The target is dihydrofolate reductase from the bacterial family Chitinophagaceae, an enzyme that reduces dihydrofolate to tetrahydrofolate. The site we are looking at combines short stretches of helix with loops, and offers hydrophobic side chains, exposed backbone and several charges. Our binder is a 63-residue miniprotein that meets it with two helices.

The target sequence: MNQDAAHLFPFRISAIVAATRGNVIGKDNVMPWHLPADLKYFKQTTWGKPLIMGRKTFESMGGKALPGRPHIVITRQMQWSAPDVEVVHNLSDAFRAAAKYQTSEVFVTGGADIFQQAWAYLQRIYLTRIHADIEGNRYFPHIDPHEWQLIREQYHEADEKNPYAMSFQVWERKR

The starting binder: MRRRTYTKEEQEIIDEILEEIMGILFEKYMKLKSALSEGDPEMIKKIKAVYFSRLGAVMAYLA

Computed backbone of the complex, before any changes:
């Protein structure tokens, strides 16, 4: 990836995602797990920062804008709207929309197609590695350790509320 | 909501209740979705609509 692409914007572009051992992030427009600890991590990590996602991902989280985070939703549907959501129709317009918030960081939250489109621009990946094999049909791209460096990791054991153990990882793109 | 603000302790109780309720709804939805995937497409659409409506209300709080 070209370092110049990553420096075209006045903010860090990051992904935040939960993925299984097999990089599964979804099945049939559903996250096929319930992990409250990951929801808390997502909330704390993204608070106050713009979120960029595809329409299907927005709907998969229940179809309502989350408090404290500007929502920018990418869709090809020209007439689609939702309360408290800024609608755009491509990734470039999403980044342009995010710039108005004068933020230090913007979070791409999915889905698989949006992660693929955004990949060249990502500077960090906040990855919740779910230590489970769960069937799915949507995937996060492979994180190549020659391209990315793990800079932070925190293990969370399975417990009464969280049926799978997980690791909260932060990957940063190597220079 | 009948109250506009909650103490930290009240907020923690609310979080625990919502997390537990959503866990139960999730488990029941996933079991039902599996059973219905071979049957009635119209019923599946209706159940999905109900589930995601409930999810939206809770996710705005939990996430």
């Amino acid at each position: 990836m070209n370092q110049d692409a990553a420096h075209l914007f006045p903010f860090r572009i990051s992904a935040i995602v939960a993925a299984t051992r097999g990089n599964v992030i979804g099945k049939d427009n559903v996250m096929p797990w319930h992990l409250p600890a990951d929801l808390k991590y997502f909330k704390q990590t993204t608070w106050g920062k713009p979120l960029i996602m595809g329409r299907k991902t927005f709907e998969s989280m229940g179809g309502k804008a989350l408090p404290g985070r500007p929502h920018i939703v990418i869709t090809r549907q020209m007439q689609w709207s939702a309360p408290d959501v800024e609608v755009v129709h491509n990734l470039s317009d999403a980044f342009r929309a995010a710039a108005k918030y004068q933020t230090s960081e913007v979070f791409v939250t999915g889905g698989a197609d949006i992660f693929q489109q955004a990949w060249a621009y990502l500077q960090r990946i906040y990855l919740t590695r779910i230590h489970a094999d769960i069937e799915g049909n949507r995937y996060f791209p492979h994180i190549d350790p020659h391209e990315w460096q793990l800079i932070r990791e925190q293990y969370h054991e399975a417990d009464e509320k969280n049926p799978y153990a997980m690791s909260f990882q932060v990957w940063e793109r190597k220079r | 909501m009948r109250r506009r603000t909650y103490t930290k302790e009240e907020q923690e109780i609310i979080d625990e209740i919502l997390e537990e309720i959503m866990g139960i709804l999730f488990e029941k939805y996933m079991k039902l979705k599996s059973a219905l995937s071979e049957g009635d497409p119209e019923m599946i659409k209706k159940i999905k609509a109900v589930y995601f409506s409930r999810l939206g209300a809770v996710m705005a709080y939990l996430a």

Every structure and outcome here comes from a computer prediction, and none has been measured in the laboratory.

At the outset, the binder's first helix lays Phe26 against the target's Pro32, Trp33 and His34. Its second helix runs past the target's Val30, Ser60 and Met61, and its tail ends near the target's Leu39, Lys43 and Arg69. Each step makes replacements in the baseline, the best design so far, and is compared with it.

## Step 1: Leu55, Ala60 and Ala63

We begin with methionine in place of Leu55, tyrosine in place of Ala60 and glutamate in place of Ala63. The result is a predicted loss. Tyr60 reaches the target's Pro67, but Met55 gives up leucine's packing on the target's Met61 and Gly62. Glu63 loses both the contact with target Leu66 and the backbone hydrogen bond to target Arg69. A charge may suit that hydrophobic spot poorly, though we cannot separate the three effects.

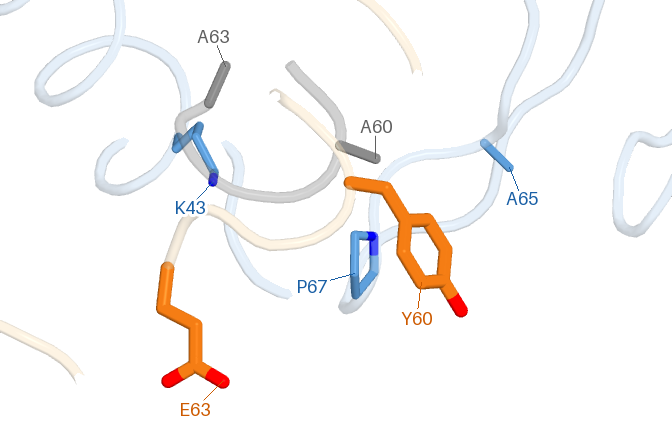
Glutamate in place of Ala63 and tyrosine in place of Ala60 near target Lys43, Ala65 and Pro67, with the old binder laid onto the new pose, old side chains gray, new ones orange and target residues blue. Each close-up shows one of several predicted models, with close polar atoms joined by dashes; the text goes by what most predictions agree on, which may be fewer bonds.

## Step 2: Met30, Phe52 and Tyr61

Next come lysine in place of Met30, methionine in place of Phe52 and histidine in place of Tyr61. By the score, little changes. Position 30 was only grazing the target, and Met52 keeps the contact with target Ser60 while releasing Val30. His61 preserves the hydrogen bond to target Lys43, as we might expect of a bond made through the backbone. We keep the starting design.

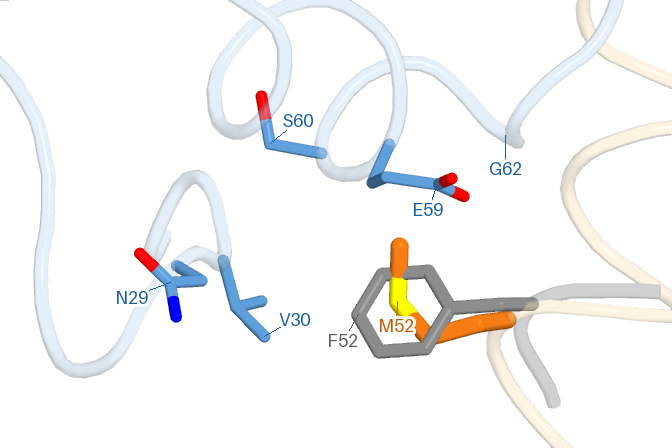
Methionine in place of Phe52, with target Val30, Glu59 and Ser60.

## Step 3: Glu19

With isoleucine in place of Glu19, in the first helix, predicted binding stays about level. Isoleucine still rests on the target's Pro36, but the salt bridge to Lys161 and the hydrogen bond to His34 disappear. Those polar links seem dispensable here. The baseline stands.

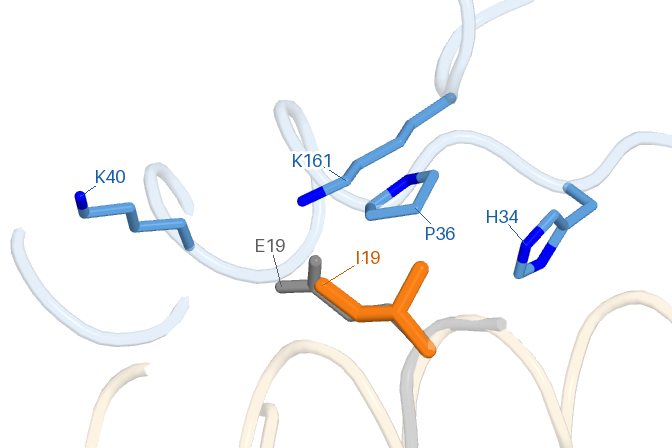
Isoleucine in place of Glu19, with target His34, Pro36 and Lys161.

## Step 4: Ala63

Leucine in place of Ala63, the last residue, is predicted to impair binding. The larger side chain adds the target's Leu39 and Phe42 to its existing contact with Leu66. But look at its neighbours: binder Met59 and Leu62 both lose target Leu39, and the hydrogen bond to target Lys43 moves from Tyr61 to Leu62. Perhaps the tail's rearrangement costs more than the leucine earns.

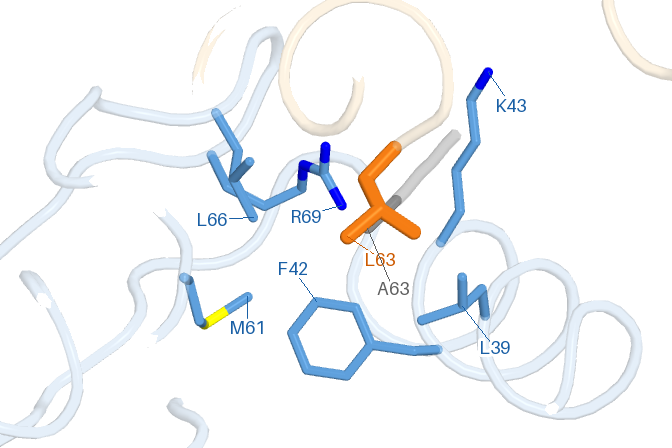
Leucine in place of Ala63, with target Leu39, Phe42, Leu66 and Arg69.

## Step 5: Phe52

Glutamine in place of Phe52, in the second helix, makes no appreciable predicted difference. The ring's packing on target Val30 and Ser60 gives way to a hydrogen bond with the backbone of target Asn29, while binder Tyr29 and Lys48 take over Val30. An aromatic ring appears unnecessary here, though glutamine is not carried forward.

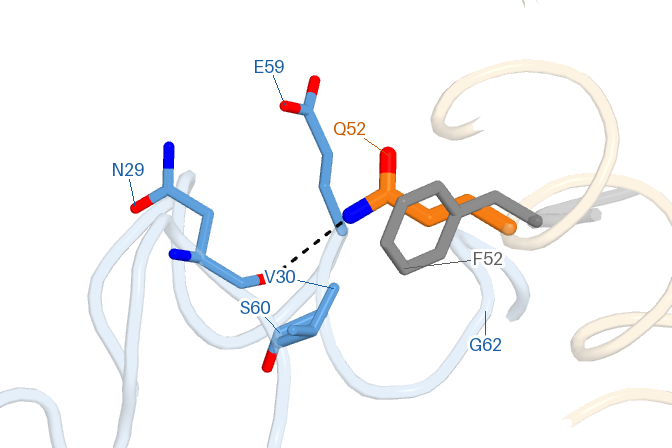
Glutamine in place of Phe52, with target Asn29, Val30 and Ser60.

## Step 6: Pro41

Now we put lysine in place of Pro41, and the modelled interface improves. Neither residue, at the start of the second helix, holds on to the target. Elsewhere, binder Tyr29 and Lys48 settle on target Val30, and Lys48 bonds to the backbone of target Asp28. Those same contacts appeared in the previous step without a gain, so they do not fully explain this one. Lys41 enters the baseline.

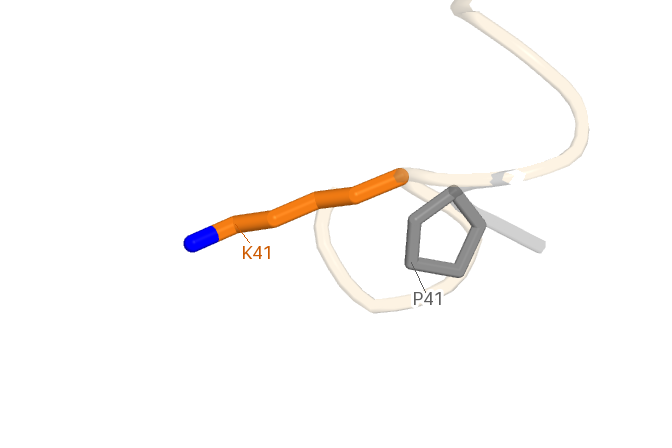
Lysine in place of Pro41, with the old binder laid onto the new pose and no target residue near enough to draw.

## Step 7: Glu16, Phe52 and Met59

Here we have valine in place of Glu16, tyrosine in place of Phe52 and alanine in place of Met59. The predicted loss is large, and the binder can no longer be placed reliably. Glu16 was marginal to the interface, but Phe52 lay on target Val30, Glu59 and Ser60, and Met59 covered target Leu39 and Met61. Stripping away that hydrophobic cover is one plausible cause, though none of the three is tested alone.

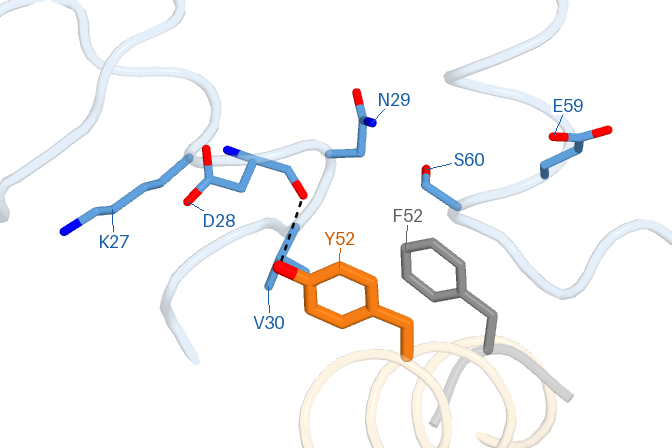
Tyrosine in place of Phe52, with target Val30, Glu59 and Ser60.

## Step 8: Ala60

Valine in place of Ala60 brings a predicted gain. Late in the second helix, alanine only brushed the target's Leu66 and Pro67, whereas valine packs against its Lys64. Lysine has a long hydrocarbon stem, which probably makes a good partner for a compact hydrophobic group. Val60 joins the baseline, even though binder Ala63 loses touch with target Phe42.

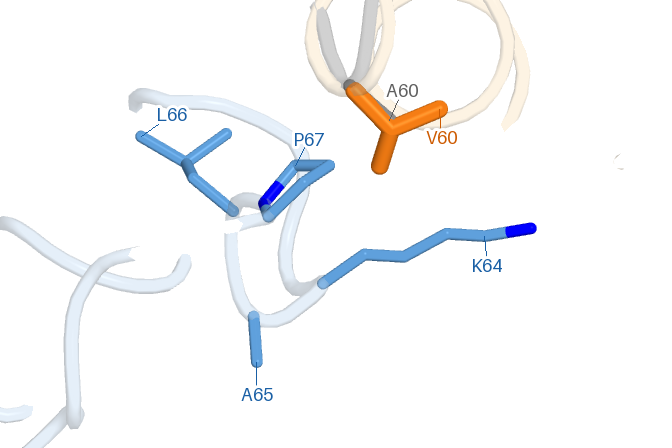
Valine in place of Ala60, with target Lys64, Leu66 and Pro67.

## Step 9: Met22, Phe52 and Ala63

This step puts leucine in place of each of Met22, Phe52 and Ala63. The design is superior by the score, and all three are kept. Leu22 sits more lightly on target His34 and Leu39 than methionine did, and Leu52 retains only target Ser60. Leu63 again reaches target Leu39, Phe42 and Leu66. Backbone hydrogen bonds form from binder Glu19 and Gly23 to target His34, and from Leu62 to target Lys43.

Remember that Leu63 alone was a predicted loss on the starting design. Its value may depend on its surroundings, or the other leucines may supply the gain.

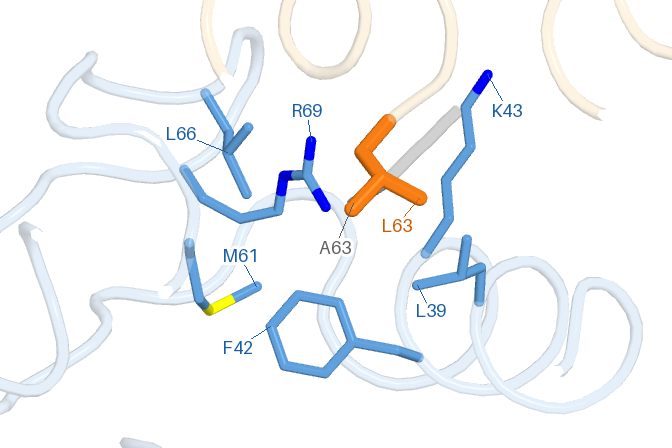
Leucine in place of Ala63, with target Leu39, Phe42, Leu66 and Arg69.

## Step 10: Glu20, Leu52 and Leu55

With aspartate in place of Glu20, isoleucine in place of Leu52 and lysine in place of Leu55, the modelled interface deteriorates sharply. No dependable pose emerges, so we have no new contacts to read. In the baseline, Glu20 has no lasting partner, while Leu52 and Leu55 rest on target Ser60 and Met61. Two neighbouring supports have changed at once, and we cannot yet assign blame.

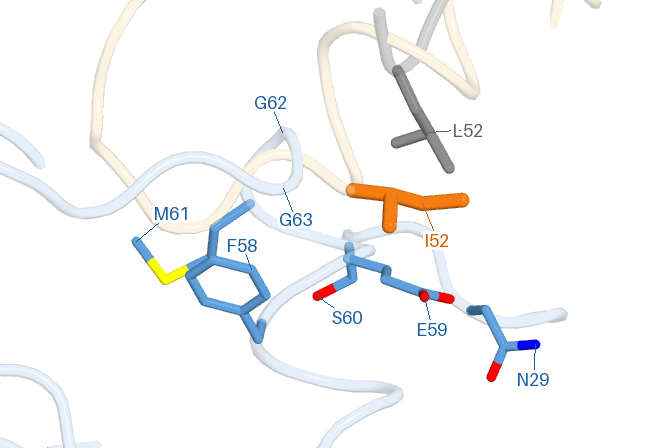
Isoleucine in place of Leu52 near target Glu59, Ser60 and Met61, with the variant laid onto the earlier design's pose.

## Step 11: Glu20

Aspartate in place of Glu20, on its own, is neutral by the score. It gains a salt bridge to target Lys161, but such a pairing may add little when water competes for both charges. The baseline stays, and we learn that Asp20 alone does not reproduce the previous loss.

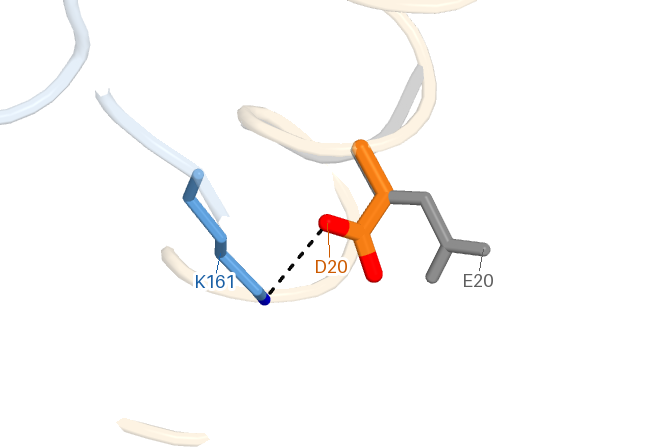
Aspartate in place of Glu20, with target Lys161.

## Step 12: Met59

Leucine in place of Met59 leaves predicted binding much as it was. In this baseline, methionine only skims target Leu39, Met61 and Leu66, while leucine makes firmer contact with Met61. Either hydrophobic side chain seems adequate, and methionine stays.

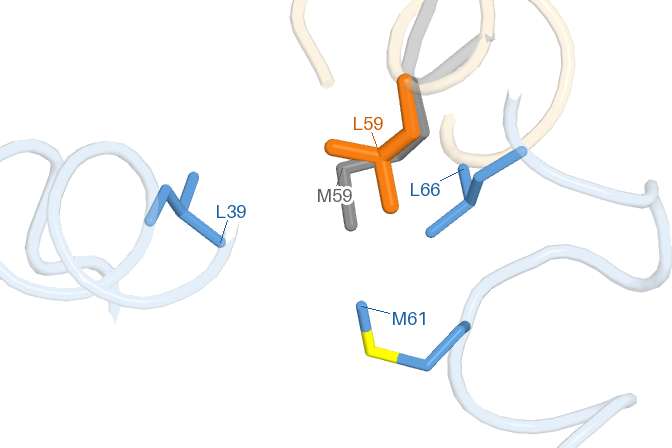
Leucine in place of Met59, with target Leu39, Met61 and Leu66.

## Step 13: Leu62

We try isoleucine in place of Leu62, and the design is inferior by the score. The backbone hydrogen bond to target Lys43 survives, and binder Glu16 and Glu19 even gain salt bridges to target Lys161. The contacts therefore do not explain the loss. Isoleucine branches close to the backbone, which may fit the end of this helix less well.

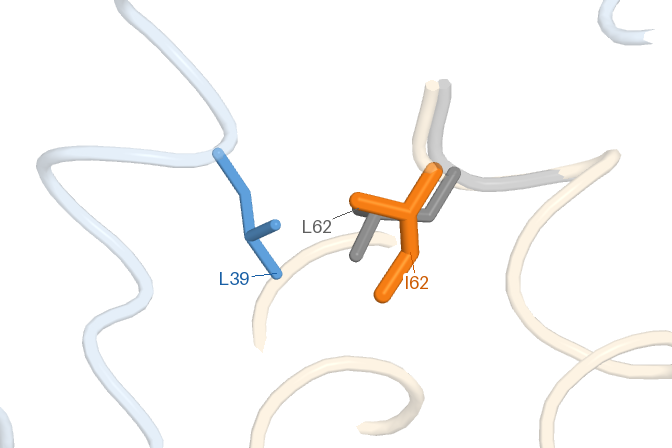
Isoleucine in place of Leu62, with target Leu39.

## Step 14: Ala57

For glutamate in place of Ala57, the prediction is essentially unchanged. The target's Lys64 is nearby, but glutamate, like alanine, only grazes it and forms no salt bridge. Placing opposite charges near each other does not guarantee a pairing. We keep alanine.

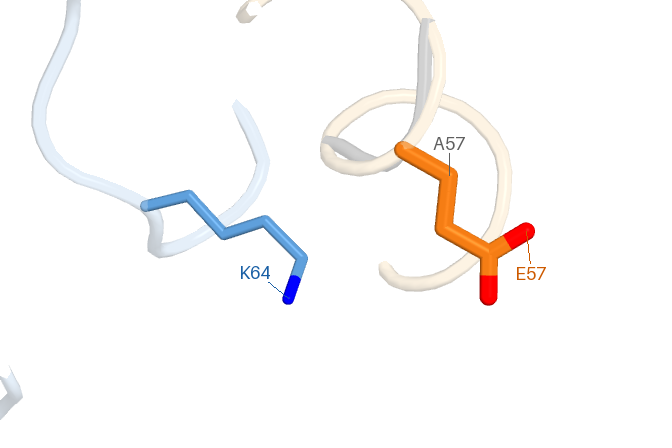
Glutamate in place of Ala57, with target Lys64.

## Step 15: Gly56

One residue earlier, glutamate in place of Gly56 is predicted to impair binding severely. Glycine lay close to target Met61, Gly62 and Lys64. Glutamate presses on Gly62, while binder Leu52 and Leu55 lose target Ser60 and Met61, and binder Gly23 loses its bond to target His34. The likely reading is that a long, charged side chain wedges the helix away where glycine allowed a close approach.

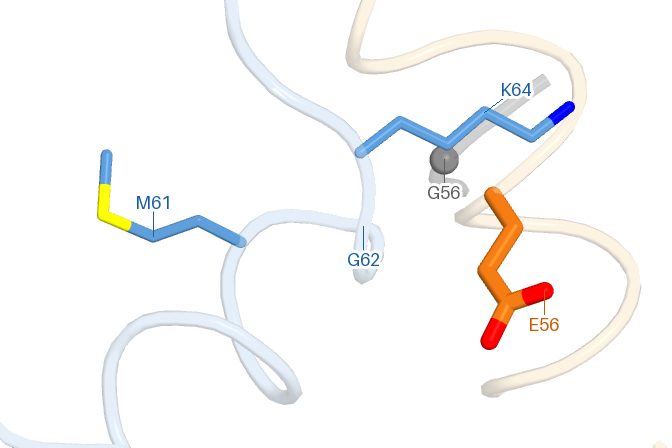
Glutamate in place of Gly56, with target Met61, Gly62 and Lys64.

## Step 16: Leu55

Lysine in place of Leu55 gives neither a predicted gain nor a loss, so leucine remains. Lysine still packs on target Met61, presumably through its stem, and adds a hydrogen bond to the backbone of target Ser60. With Asp20 and Lys55 each tolerated alone, suspicion for step 10 falls on Ile52 or on the combination.

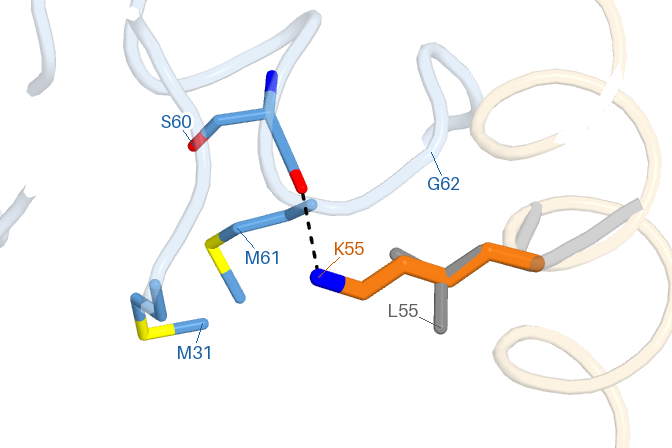
Lysine in place of Leu55, with target Ser60 and Met61.

## Step 17: Leu22, Phe26 and Tyr51

Now take isoleucine in place of Leu22, tyrosine in place of Phe26 and tryptophan in place of Tyr51. This variant is far inferior by the score, and its position on the target is uncertain. Leu22 and Tyr51 made only light contacts, whereas Phe26 nestled against target Pro32, Trp33 and His34. An added hydroxyl could crowd that fit, but the other two replacements may also be responsible.

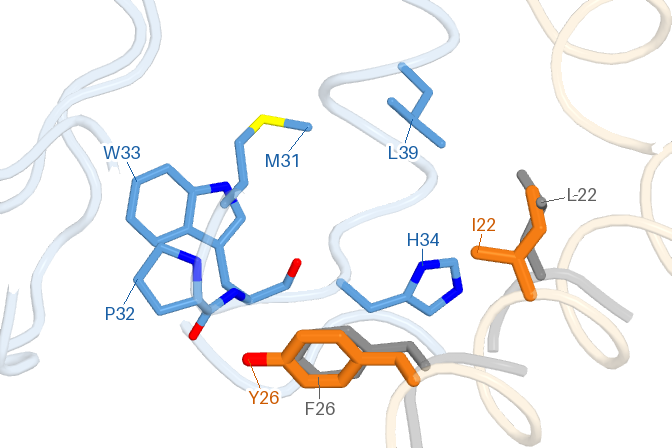
Tyrosine in place of Phe26 and isoleucine in place of Leu22, with target Pro32, Trp33, His34 and Leu39.

## Step 18: Glu19, Leu22 and Lys45

Isoleucine in place of Glu19, histidine in place of Leu22 and glutamate in place of Lys45 together give a predicted loss. His22 packs on target His34 and hydrogen bonds to it, but the backbone bonds from binder positions 19 and 23 to that histidine vanish. Ile19 keeps target Pro36, and position 45 stays out of contact. The exchange at His34 may be unfavorable, although Ile19 alone gave up one of those bonds harmlessly in step 3.

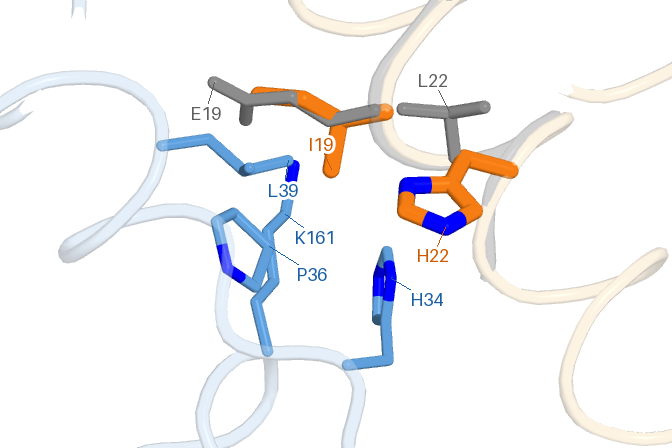
Isoleucine in place of Glu19 and histidine in place of Leu22, with target His34, Pro36 and Leu39.

## The design and its target

The best design is the one from step 9, carrying Leu22, Lys41, Leu52, Val60 and Leu63. It is far superior to the start by the score, and its interface is predicted with confidence.

Its sequence: MRRRTYTKEEQEIIDEILEEILGILFEKYMKLKSALSEGDKEMIKKIKAVYLSRLGAVMVYLL

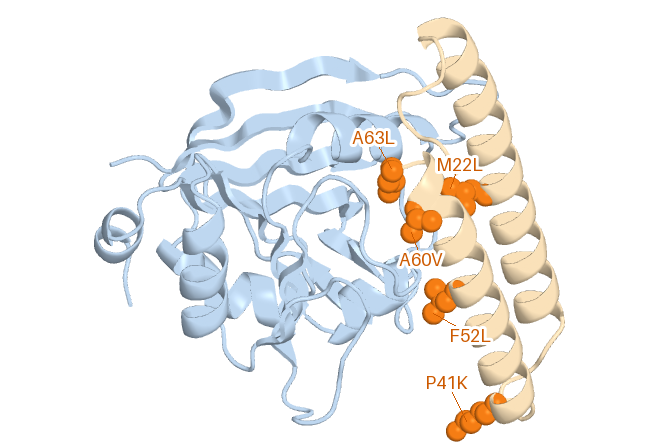
The whole final complex, with the target pale blue, the binder pale orange and the side chains that differ from the start as orange spheres.

So what does this target want? On the first helix, the predictions favor keeping Phe26 against target Pro32, Trp33 and His34, with the backbone at Glu19 and Gly23 bonding to His34. Binder Tyr29 and Lys48 cover target Val30, and Lys33 and Lys48 engage target Asp28. Apart from Glu19, none of these is varied alone.

Along the second helix, they favor glycine at 56, valine at 60 against target Lys64, and a side chain at 55 that can pack on target Met61. Position 52 accepts several chemistries, with leucine in the best design, and lysine is preferred to proline at 41 for reasons that remain unclear. At the tail, Leu62 bonds through its backbone to target Lys43, and Leu63 meets target Leu39, Phe42 and Leu66, though it is favored only in company with other replacements.

The predictions argue against glutamate at 56 and isoleucine at 62, and more tentatively against isoleucine at 52 and tyrosine at 26. Extra salt bridges to target Lys161 bring no evident benefit. What the modelled interface seems to reward is a close fit, with modest hydrophobic side chains that leave both helices seated.